The starting design is a 112-residue nanobody modeled against a Sel1 repeat family protein from an unclassified Saccharibacter. All structures and outcomes described here are unverified predictions from a model, not measurements.

Target sequence: MENHFMKRSFLTLPLVIALTTSAAISQSLPPDDHQNVASLQSAADQGNSDAQLKLGIMYFNGQEVPQNEAKAAEWFQKSADQGDENAQKALKALFR

Starting nanobody, numbered sequentially along the chain: EVQLVESGGGLVQAGGSLRLSCVASGITSDLDNAAWYRQPPGNERDWVATIMDEYTLYADSVKGRFTVSRDNAKNTLYLQMNSLEPEDTATYYCWDIEERIWGQGTLVTVSS

Folding the sequences together gives this model.
């Protein structure tokens, strides 16, 4: 059923559309811990390596979210795939 | 009952150094997994450094300038801060991951 194989597609889109949507809506963040996760999550989903590392740290530390080493490892892996040395160290610590 | 007490903060000139301490009292458990965070005035708390057993992780903004260490015999976590910059101004907190408690914080002010 699922395409479990890595698809080797050479589809190159001939046009890169520059999205000029600067819809970065400034959110009013509360002064406690509960809302930091939302902004880190958004940046991490967009591929920001530092945000991915910090989100992994939050899951490892159990800050603002219940501690979850599996979730931490997933985010550390994404950051490490982009070359983040902290994320690489964190993975070594988790798999020791 | 477990408490964390941070100390060592103060006013320092840019380029200077400070050493923060975080003493865990009330138990003898090790500080195997612990972290330093900081909260600049009027801003959100930021991650600074984490100890994961034998590994230490540092935020990019402090890497090479800050060093985390611990002395488990004294239940103490240290943060050595060198080459301080005005943007390092913040209240610094330690966090014990296993006990899930904060200290009260210690203020660091770096003047230019």
């Amino acid at each position: 059923m699922e395409n479990h194989f890595m698809k080797r597609s050479f589809l190159t889109l001939p046009l890169v559309i520059a999205l000029t949507t600067s819809a970065a809506i400034s959110q009013s963040l509360p002064p406690d811990d509960h809302q930091n996760v939302a902004s880190l999550q958004s940046a991490a989903d967009q591929g920001n390596s530092d945000a991915q590392l910090k989100l992994g740290i939050m899951y490892f530390n159990g800050q603002e979210v219940p501690q979850n080493e599996a979730k931490a490892a997933e985010w550390f892996q994404k950051s490490a795939d982009q070359g983040d040395e902290n994320a690489q160290k964190a993975l070594k610590a988790l798999f020791r | 009952e477990v408490q964390l007490v941070e100390s060592g903060g103060g006013l320092v000139q840019a380029g200077g150094s400070l050493r923060l301490s975080c003493v865990a009292s009330g138990i003898t458990s090790d500080l195997d997994n612990a972290a330093w965070y900081r909260q600049p005035p009027g801003n959100e708390r930021d991650w600074v450094a984490t100890i994961m057993d034998e590994y230490t992780l540092y935020a990019d903004s402090v890497k090479g300038r800050f060093t985390v260490s611990r002395d488990n015999a004294k239940n103490t976590l240290y943060l050595q801060m060198n080459s301080l910059e005005p943007e390092d101004t913040a209240t610094y907190y330690c966090w014990d991951i296993e006990e899930r408690i904060w200290g009260q914080g210690t203020l660091v002010t770096v003047s230019s």

The binder sits against a largely helical surface. Its CDR2 residues M52, Y55 and L57 together cover target F60 and part of the stretch from N86 to L94, while the backbones of binder T56 and Y58 hydrogen-bond to target K89 and N86. In CDR3, W95 and I97 meet target N61. The framework also takes part, with Y37 against target Q63 and W47 against target I57.

Each round mutates the parent, the best binder so far, and is judged against it.

## Round 1: L57R

Binder L57 rests against target N86 and A90. Modeling suggests that, upon L57R, the binder loses much of its affinity. No reliable pose emerges. A long, charged arginine probably fits poorly on a site built around a small alanine, with the positive target K89 next door.

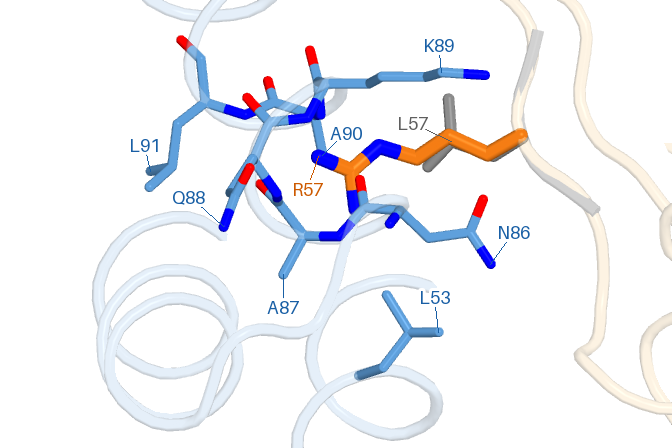
L57R near target N86, K89 and A90, with the old side chain in gray, the new one in orange and target residues in blue. Only one of the repeated predictions is pictured each time, with dashes for its possible hydrogen bonds; only those that persist from model to model count as bonds in the text.

## Round 2: L57Y, R100Q

L57Y puts a ring on the same site, and R100Q replaces a CDR3 arginine that only grazes target Q67. In silico, affinity declines relative to the parent. The model cannot place the variant with confidence. Crowding by tyrosine is plausible, though the two mutations cannot be separated.

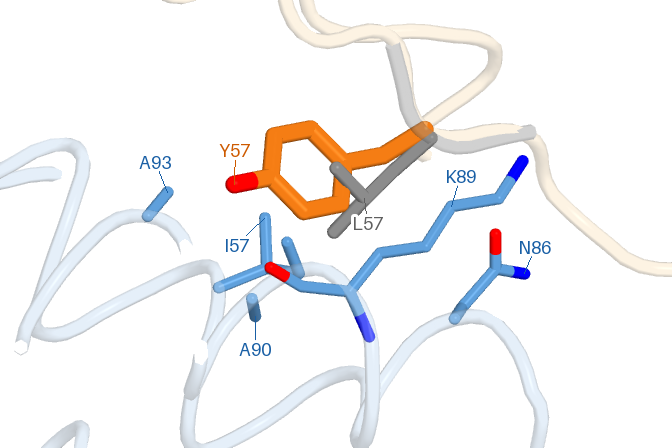
L57Y beside target I57, N86 and A90.

## Round 3: Y55F, T56K, R100S

Binder Y55 lies on target K92 and A93, T56 bonds to target K89 through its backbone, and R100 is peripheral. With Y55F, T56K and R100S, predicted affinity goes sharply down. The pose is uncertain. One suspect is the added lysine, which brings positive charge toward two target lysines.

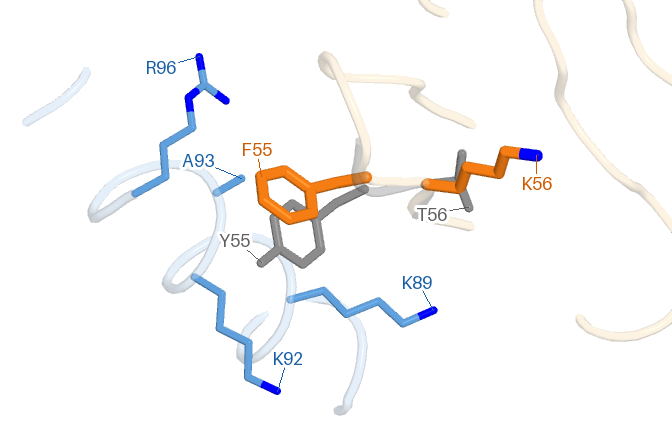
Y55F and T56K near target K89, K92 and A93.

## Round 4: Y55Q, L57Y, Y58H

Y55Q, L57Y and Y58H alter the CDR2 residues that meet target K92 and A93, N86 and A90, and N86, respectively. Modeling indicates a large loss of affinity. No dependable pose is found. L57Y recurs from round 2, which casts suspicion on it without clearing the other two.

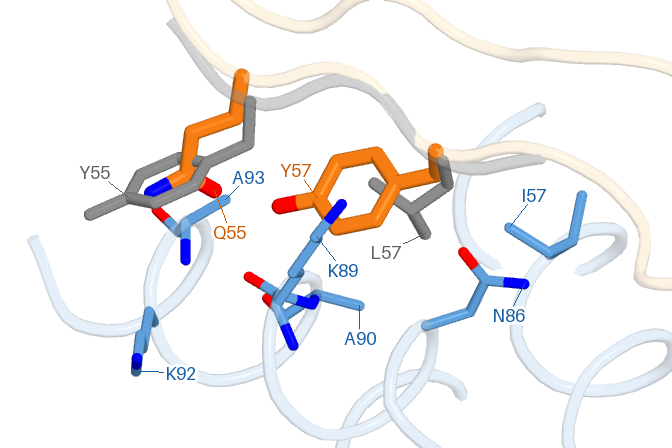
L57Y and Y55Q facing target N86, A90, K92 and A93.

## Round 5: A35Q, T56R

A35Q enlarges a CDR1 residue that brushes target N61, and T56R changes the residue bonded to target K89. The variant's computed affinity falls far below the parent's. Its placement is unresolved. Glutamine may lack room, or arginine may be repelled by the target's lysines.

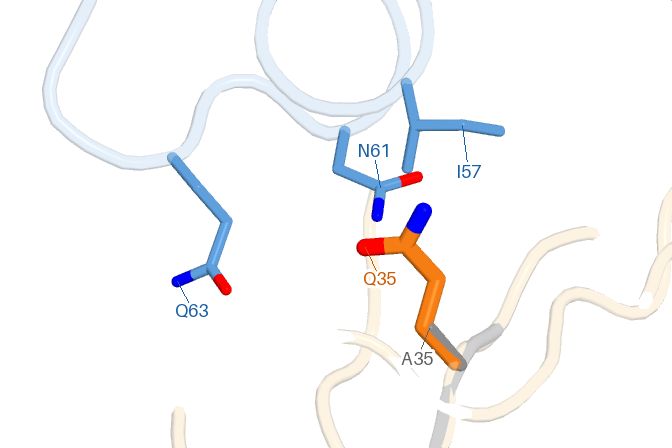
A35Q near target I57, N61 and Q63.

## Round 6: D53Y, Y55Q, E98H

D53Y and E98H replace acidic residues with no lasting target contact, while Y55Q removes the ring lying on target K92 and A93. Predicted affinity goes up, and this variant becomes the parent.

Binder Y53 now lies against target F60, A93 and R96, Q55 meets target K89 and A93, and M52 also reaches target F76. H98 stays clear of the target. The added aromatic packing is an attractive explanation, but the gain belongs to the three mutations together.

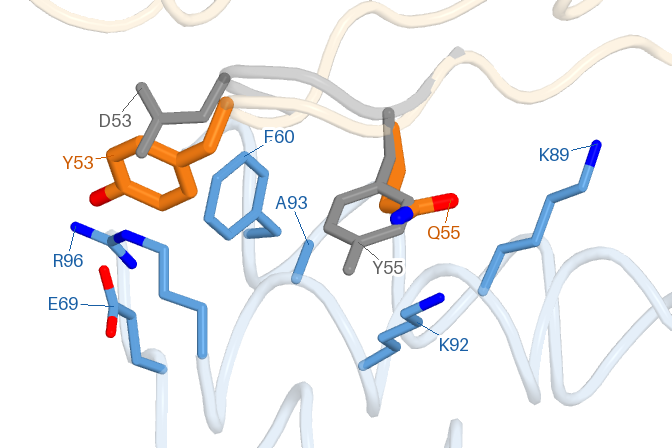
D53Y and Y55Q among target F60, K89, A93 and R96.

## Round 7: Y53I, W95F

Y53I replaces the ring on target F60, A93 and R96. W95F changes a residue that touches target N61 and Q63 and hydrogen-bonds to the N61 backbone. Modeling suggests that the binder loses a great deal of affinity.

The pose shifts, with I53 out of steady contact and F95 only skimming target N61. Isoleucine has less reach than tyrosine, and phenylalanine lacks tryptophan's NH donor, so either could contribute.

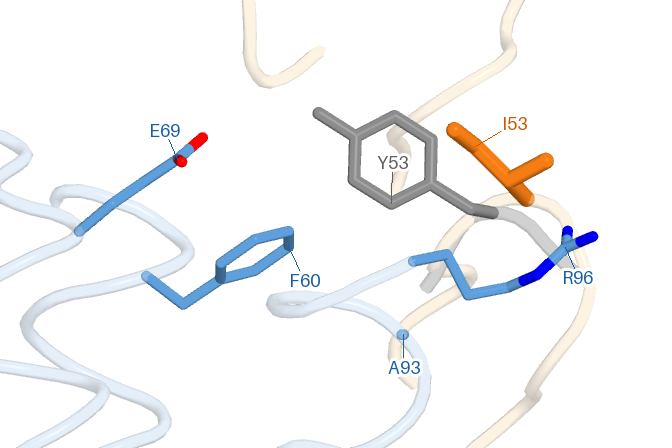
Y53I near target F60, A93 and R96.

## Round 8: T50S, Y53T, T56D

T50S and T56D change residues that in this parent lightly touch the target, the first at I57 and N61 and the second at K89. Y53T again replaces the ring on target F60. In silico, affinity declines.

The binder shifts, S50 and T53 make no steady contact, and M52 leaves target L94. D56 forms no salt bridge with target K89 despite their opposite charges. Lost ring packing may account for part of the decline.

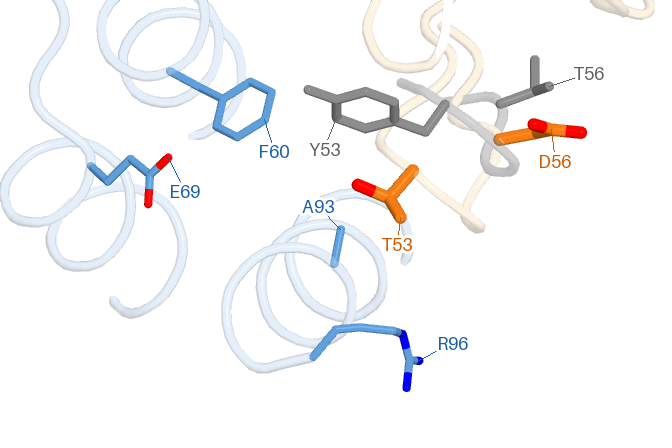
Y53T and T56D, with target F60, A93 and R96.

## Round 9: Y53A, L57M

Y53A trims that ring to a methyl group, and L57M replaces the leucine on target N86, K89 and A90. Predicted affinity is about level, and the parent is kept.

The variant adopts a different pose, with A53 on target N86 and A90, and M57 on target I57 and M58. This arrangement may compensate for the lost contacts, so it says little about either mutation in the parent's pose.

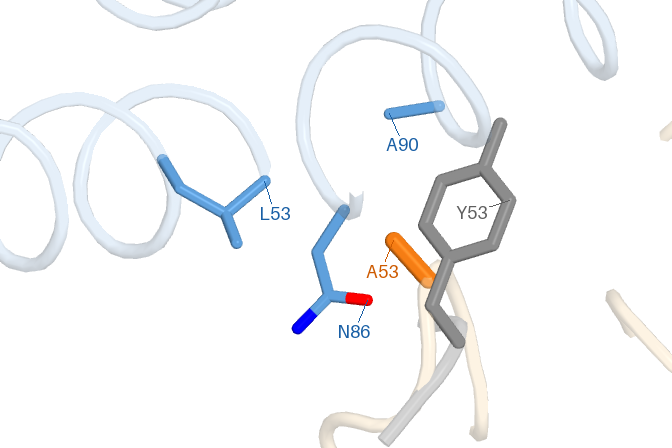
Y53A near target L53, N86 and A90.

## Round 10: E54D, E99N

E54D shortens an acidic residue resting on target R96, and E99N neutralizes one with no steady contact. Modeling suggests that the binder gains affinity, and both mutations are carried forward.

D54 only brushes target A93 and R96, and N99 remains out of contact, so these contacts do not explain the gain. In the new parent, binder Y53 also hydrogen-bonds to target E69.

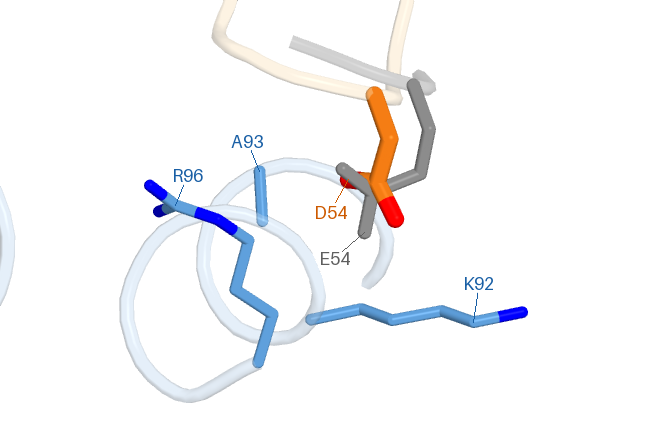
E54D beside target K92, A93 and R96.

## Round 11: M52Y

Binder M52 nestles among target F60, F76, A90, A93 and L94. In silico, M52Y has far lower affinity than the parent. No credible pose remains. Flexible methionine can follow the contours of this hydrophobic pocket, whereas a rigid ring with a polar tip probably cannot.

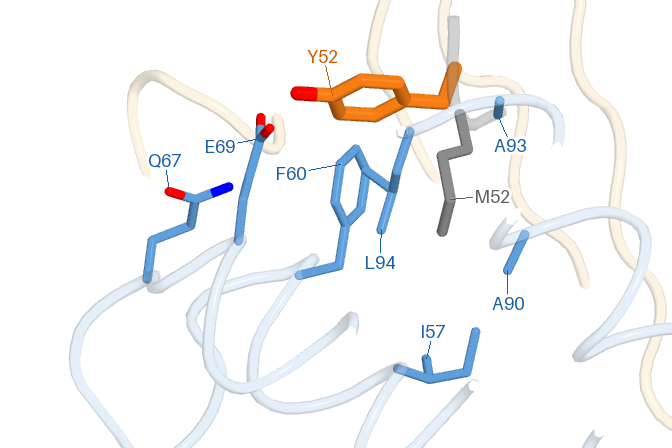
M52Y among target F60, A90, A93 and L94.

## Round 12: N33L, T50I, L57Y

N33L and T50I make two residues on target F60 more hydrophobic, and T50 also hydrogen-bonds to target N61. L57Y enlarges the residue on target I57, N86 and A90. Predicted affinity drops steeply. The model settles on no trustworthy pose. Isoleucine cannot supply threonine's hydroxyl, but L57Y is again present, so the cause is unassigned.

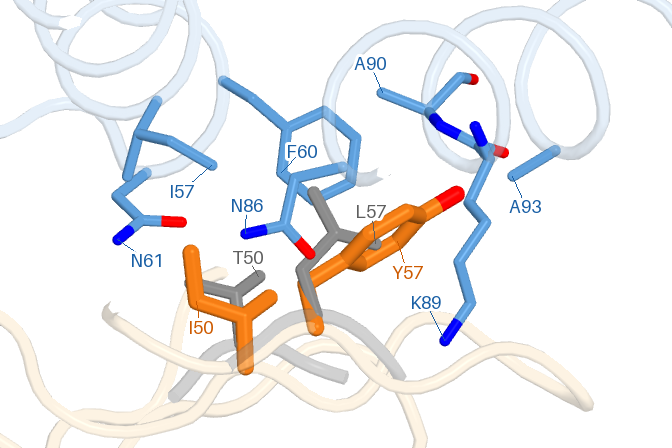
L57Y and T50I near target I57, F60, N61 and A90.

## Round 13: Y53G

Y53G removes the side chain that covers target F60, A93 and R96 and hydrogen-bonds to target E69. Modeling suggests that the binder loses affinity.

G53 makes no steady contact, binder N33 leaves target F60, and T56 loses its bond to target K89. A new salt bridge from binder D54 to target R96 does not make up the difference. This lone mutation supports a role for the tyrosine in this pose, though glycine may also loosen the loop.

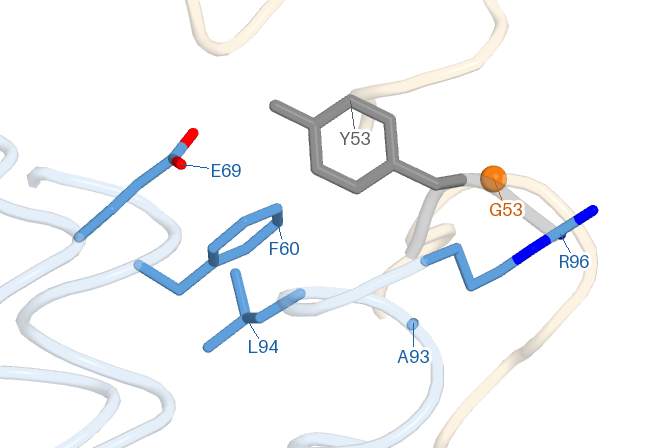
Y53G with target F60, E69, A93 and R96.

## Round 14: T50S, Y58Q

T50S shortens the residue on target F60 and N61, and Y58Q replaces one whose backbone bonds to target N86. In silico, affinity is on par with the parent, which stays in place.

Q58 keeps the backbone bond, which needs no ring. S50 loses contact and binder Y53 leaves target E69, but new framework contacts, including a salt bridge from D46 to target K54, may offset this.

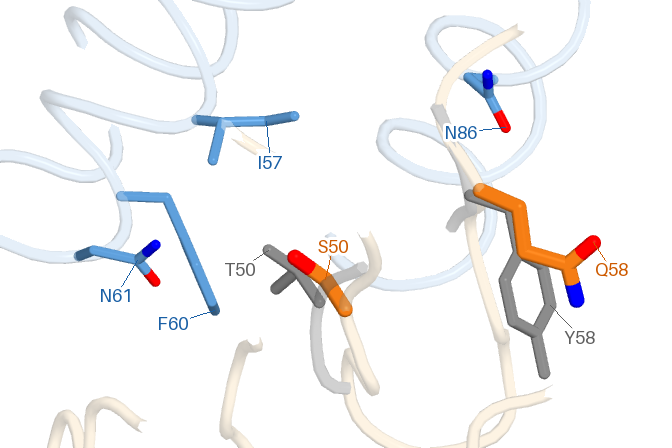
T50S and Y58Q near target F60, N61 and N86.

## Round 15: N33G

Binder N33 leans on target F60 from CDR1. With N33G, predicted affinity goes down. G33 has no steady contact, and the binder takes a different pose. The asparagine may help seat the binder, directly or by keeping its loop in shape.

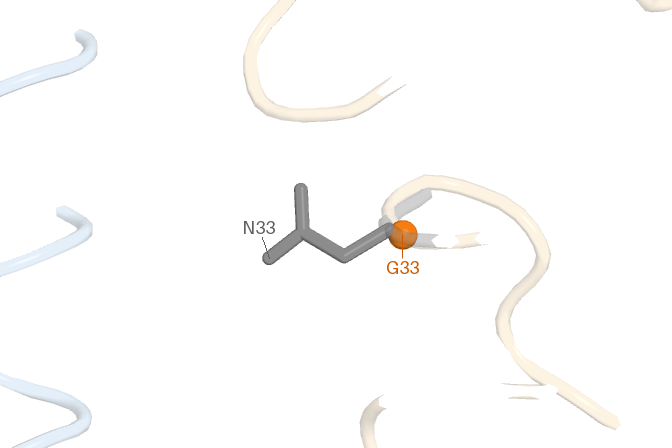
N33G in the binder, with no target residue close enough to be drawn.

## Round 16: T56A

Binder T56 hydrogen-bonds to target K89 through its backbone. Modeling suggests that, upon T56A, the binder loses much of its affinity.

A56 merely grazes target N86 and K89, and binder Y53 no longer rests on target E69. Alanine has the same backbone atoms, so threonine's branched side chain probably helps hold them in position.

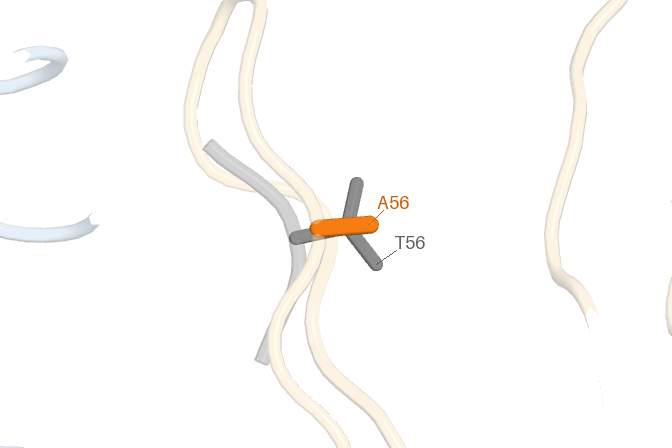
T56A in the binder, with no target residue near enough to appear.

## Round 17: I97T

Binder I97 lies against target F60, N61 and Q67. In silico, the affinity of I97T improves over the parent, which it replaces.

T97 stays on target N61 and adds a hydrogen bond to it. In the framework, Y37 trades its hydrogen bond to target N61 for one to Q63, D46 pairs with target K54, and W47 reaches target L53. A small hydroxyl-bearing side chain seems to suit this polar edge better than a hydrocarbon.

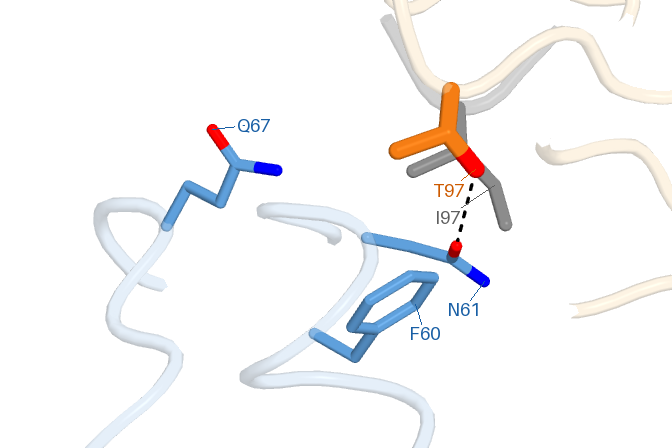
I97T beside target F60, N61 and Q67.

## Round 18: L57I, R100Y

L57I moves the branch point of the residue on target N86 and K89, and R100Y replaces one that skims target N61 and G62. Predicted affinity falls sharply.

Binder I57 touches target I57, N86 and K89, and Y100 meets target Q67. However, the pose shifts, breaking the bond from binder T56 to target K89 and the salt bridge from D46 to target K54. These losses may outweigh the added packing.

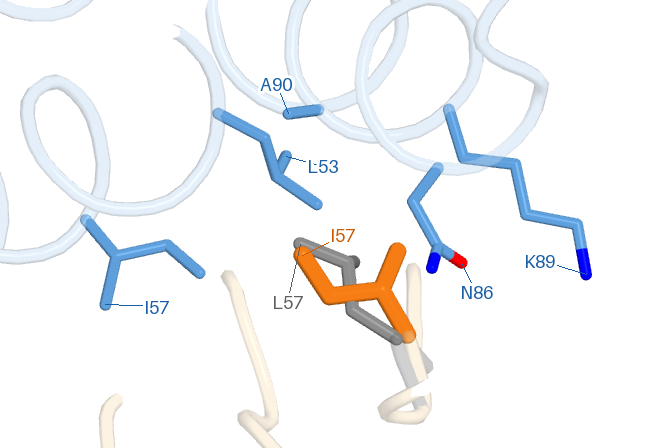
L57I near target I57, N86 and K89.

## Round 19: D54L, L57M, R100Y

D54L replaces the aspartate grazing target A93 and R96, L57M changes the leucine on target N86 and K89, and R100Y again alters the arginine near target N61 and G62. Modeling points to a large loss of affinity.

L54 makes no steady contact, M57 covers target N86, K89 and A90, and Y100 hydrogen-bonds to target Q67. The contacts do not explain the loss. R100Y is shared with round 18 but is never tested alone.

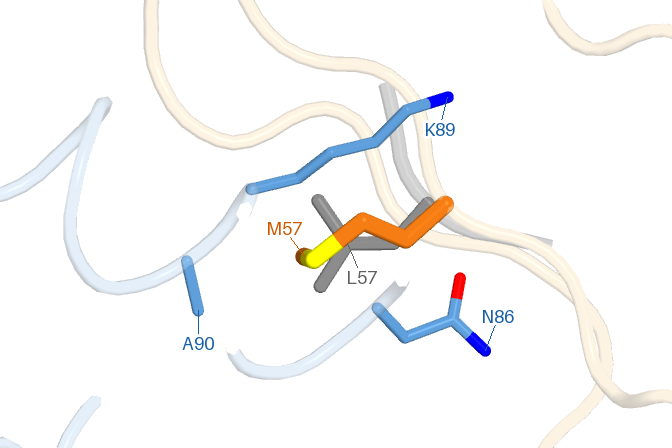
L57M against target N86, K89 and A90.

## The final design

The best design is the round 17 variant, carrying D53Y, E54D, Y55Q, I97T, E98H and E99N. Its modeled interface is confident, and its predicted affinity is far above that of the start.

Final sequence: EVQLVESGGGLVQAGGSLRLSCVASGITSDLDNAAWYRQPPGNERDWVATIMYDQTLYADSVKGRFTVSRDNAKNTLYLQMNSLEPEDTATYYCWDTHNRIWGQGTLVTVSS

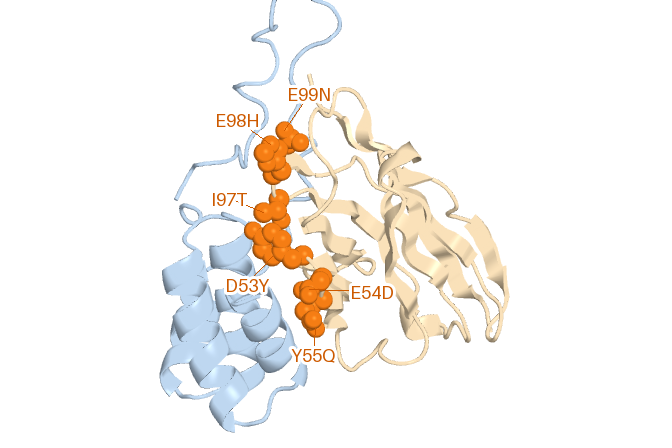
The final complex, with the target in pale blue, the binder in pale orange and side chains that differ from the start as orange spheres.

The predictions favor a binder that fills the hydrophobic patch around target F60, F76, A90 and A93 with a flexible methionine at position 52, flanked by tyrosine at 53 and asparagine at 33. Along target N86 and K89, they favor threonine at binder position 56 and leucine at 57, with backbone hydrogen bonds from 56 and 58. Glutamine is accommodated at 55 and appears tolerated at 58. Around target N61 and Q63, they favor hydrogen-bonding side chains at binder Y37, W95 and T97, with framework D46 and W47 extending the interface to target K54, L53 and I57.

The clearest changes to avoid are tyrosine at binder position 52, arginine at 57, alanine at 56 and glycine at 33 or 53. Tyrosine at 57 or 100 and positive charge at 56 are also disfavored, although that evidence comes only from combined mutations.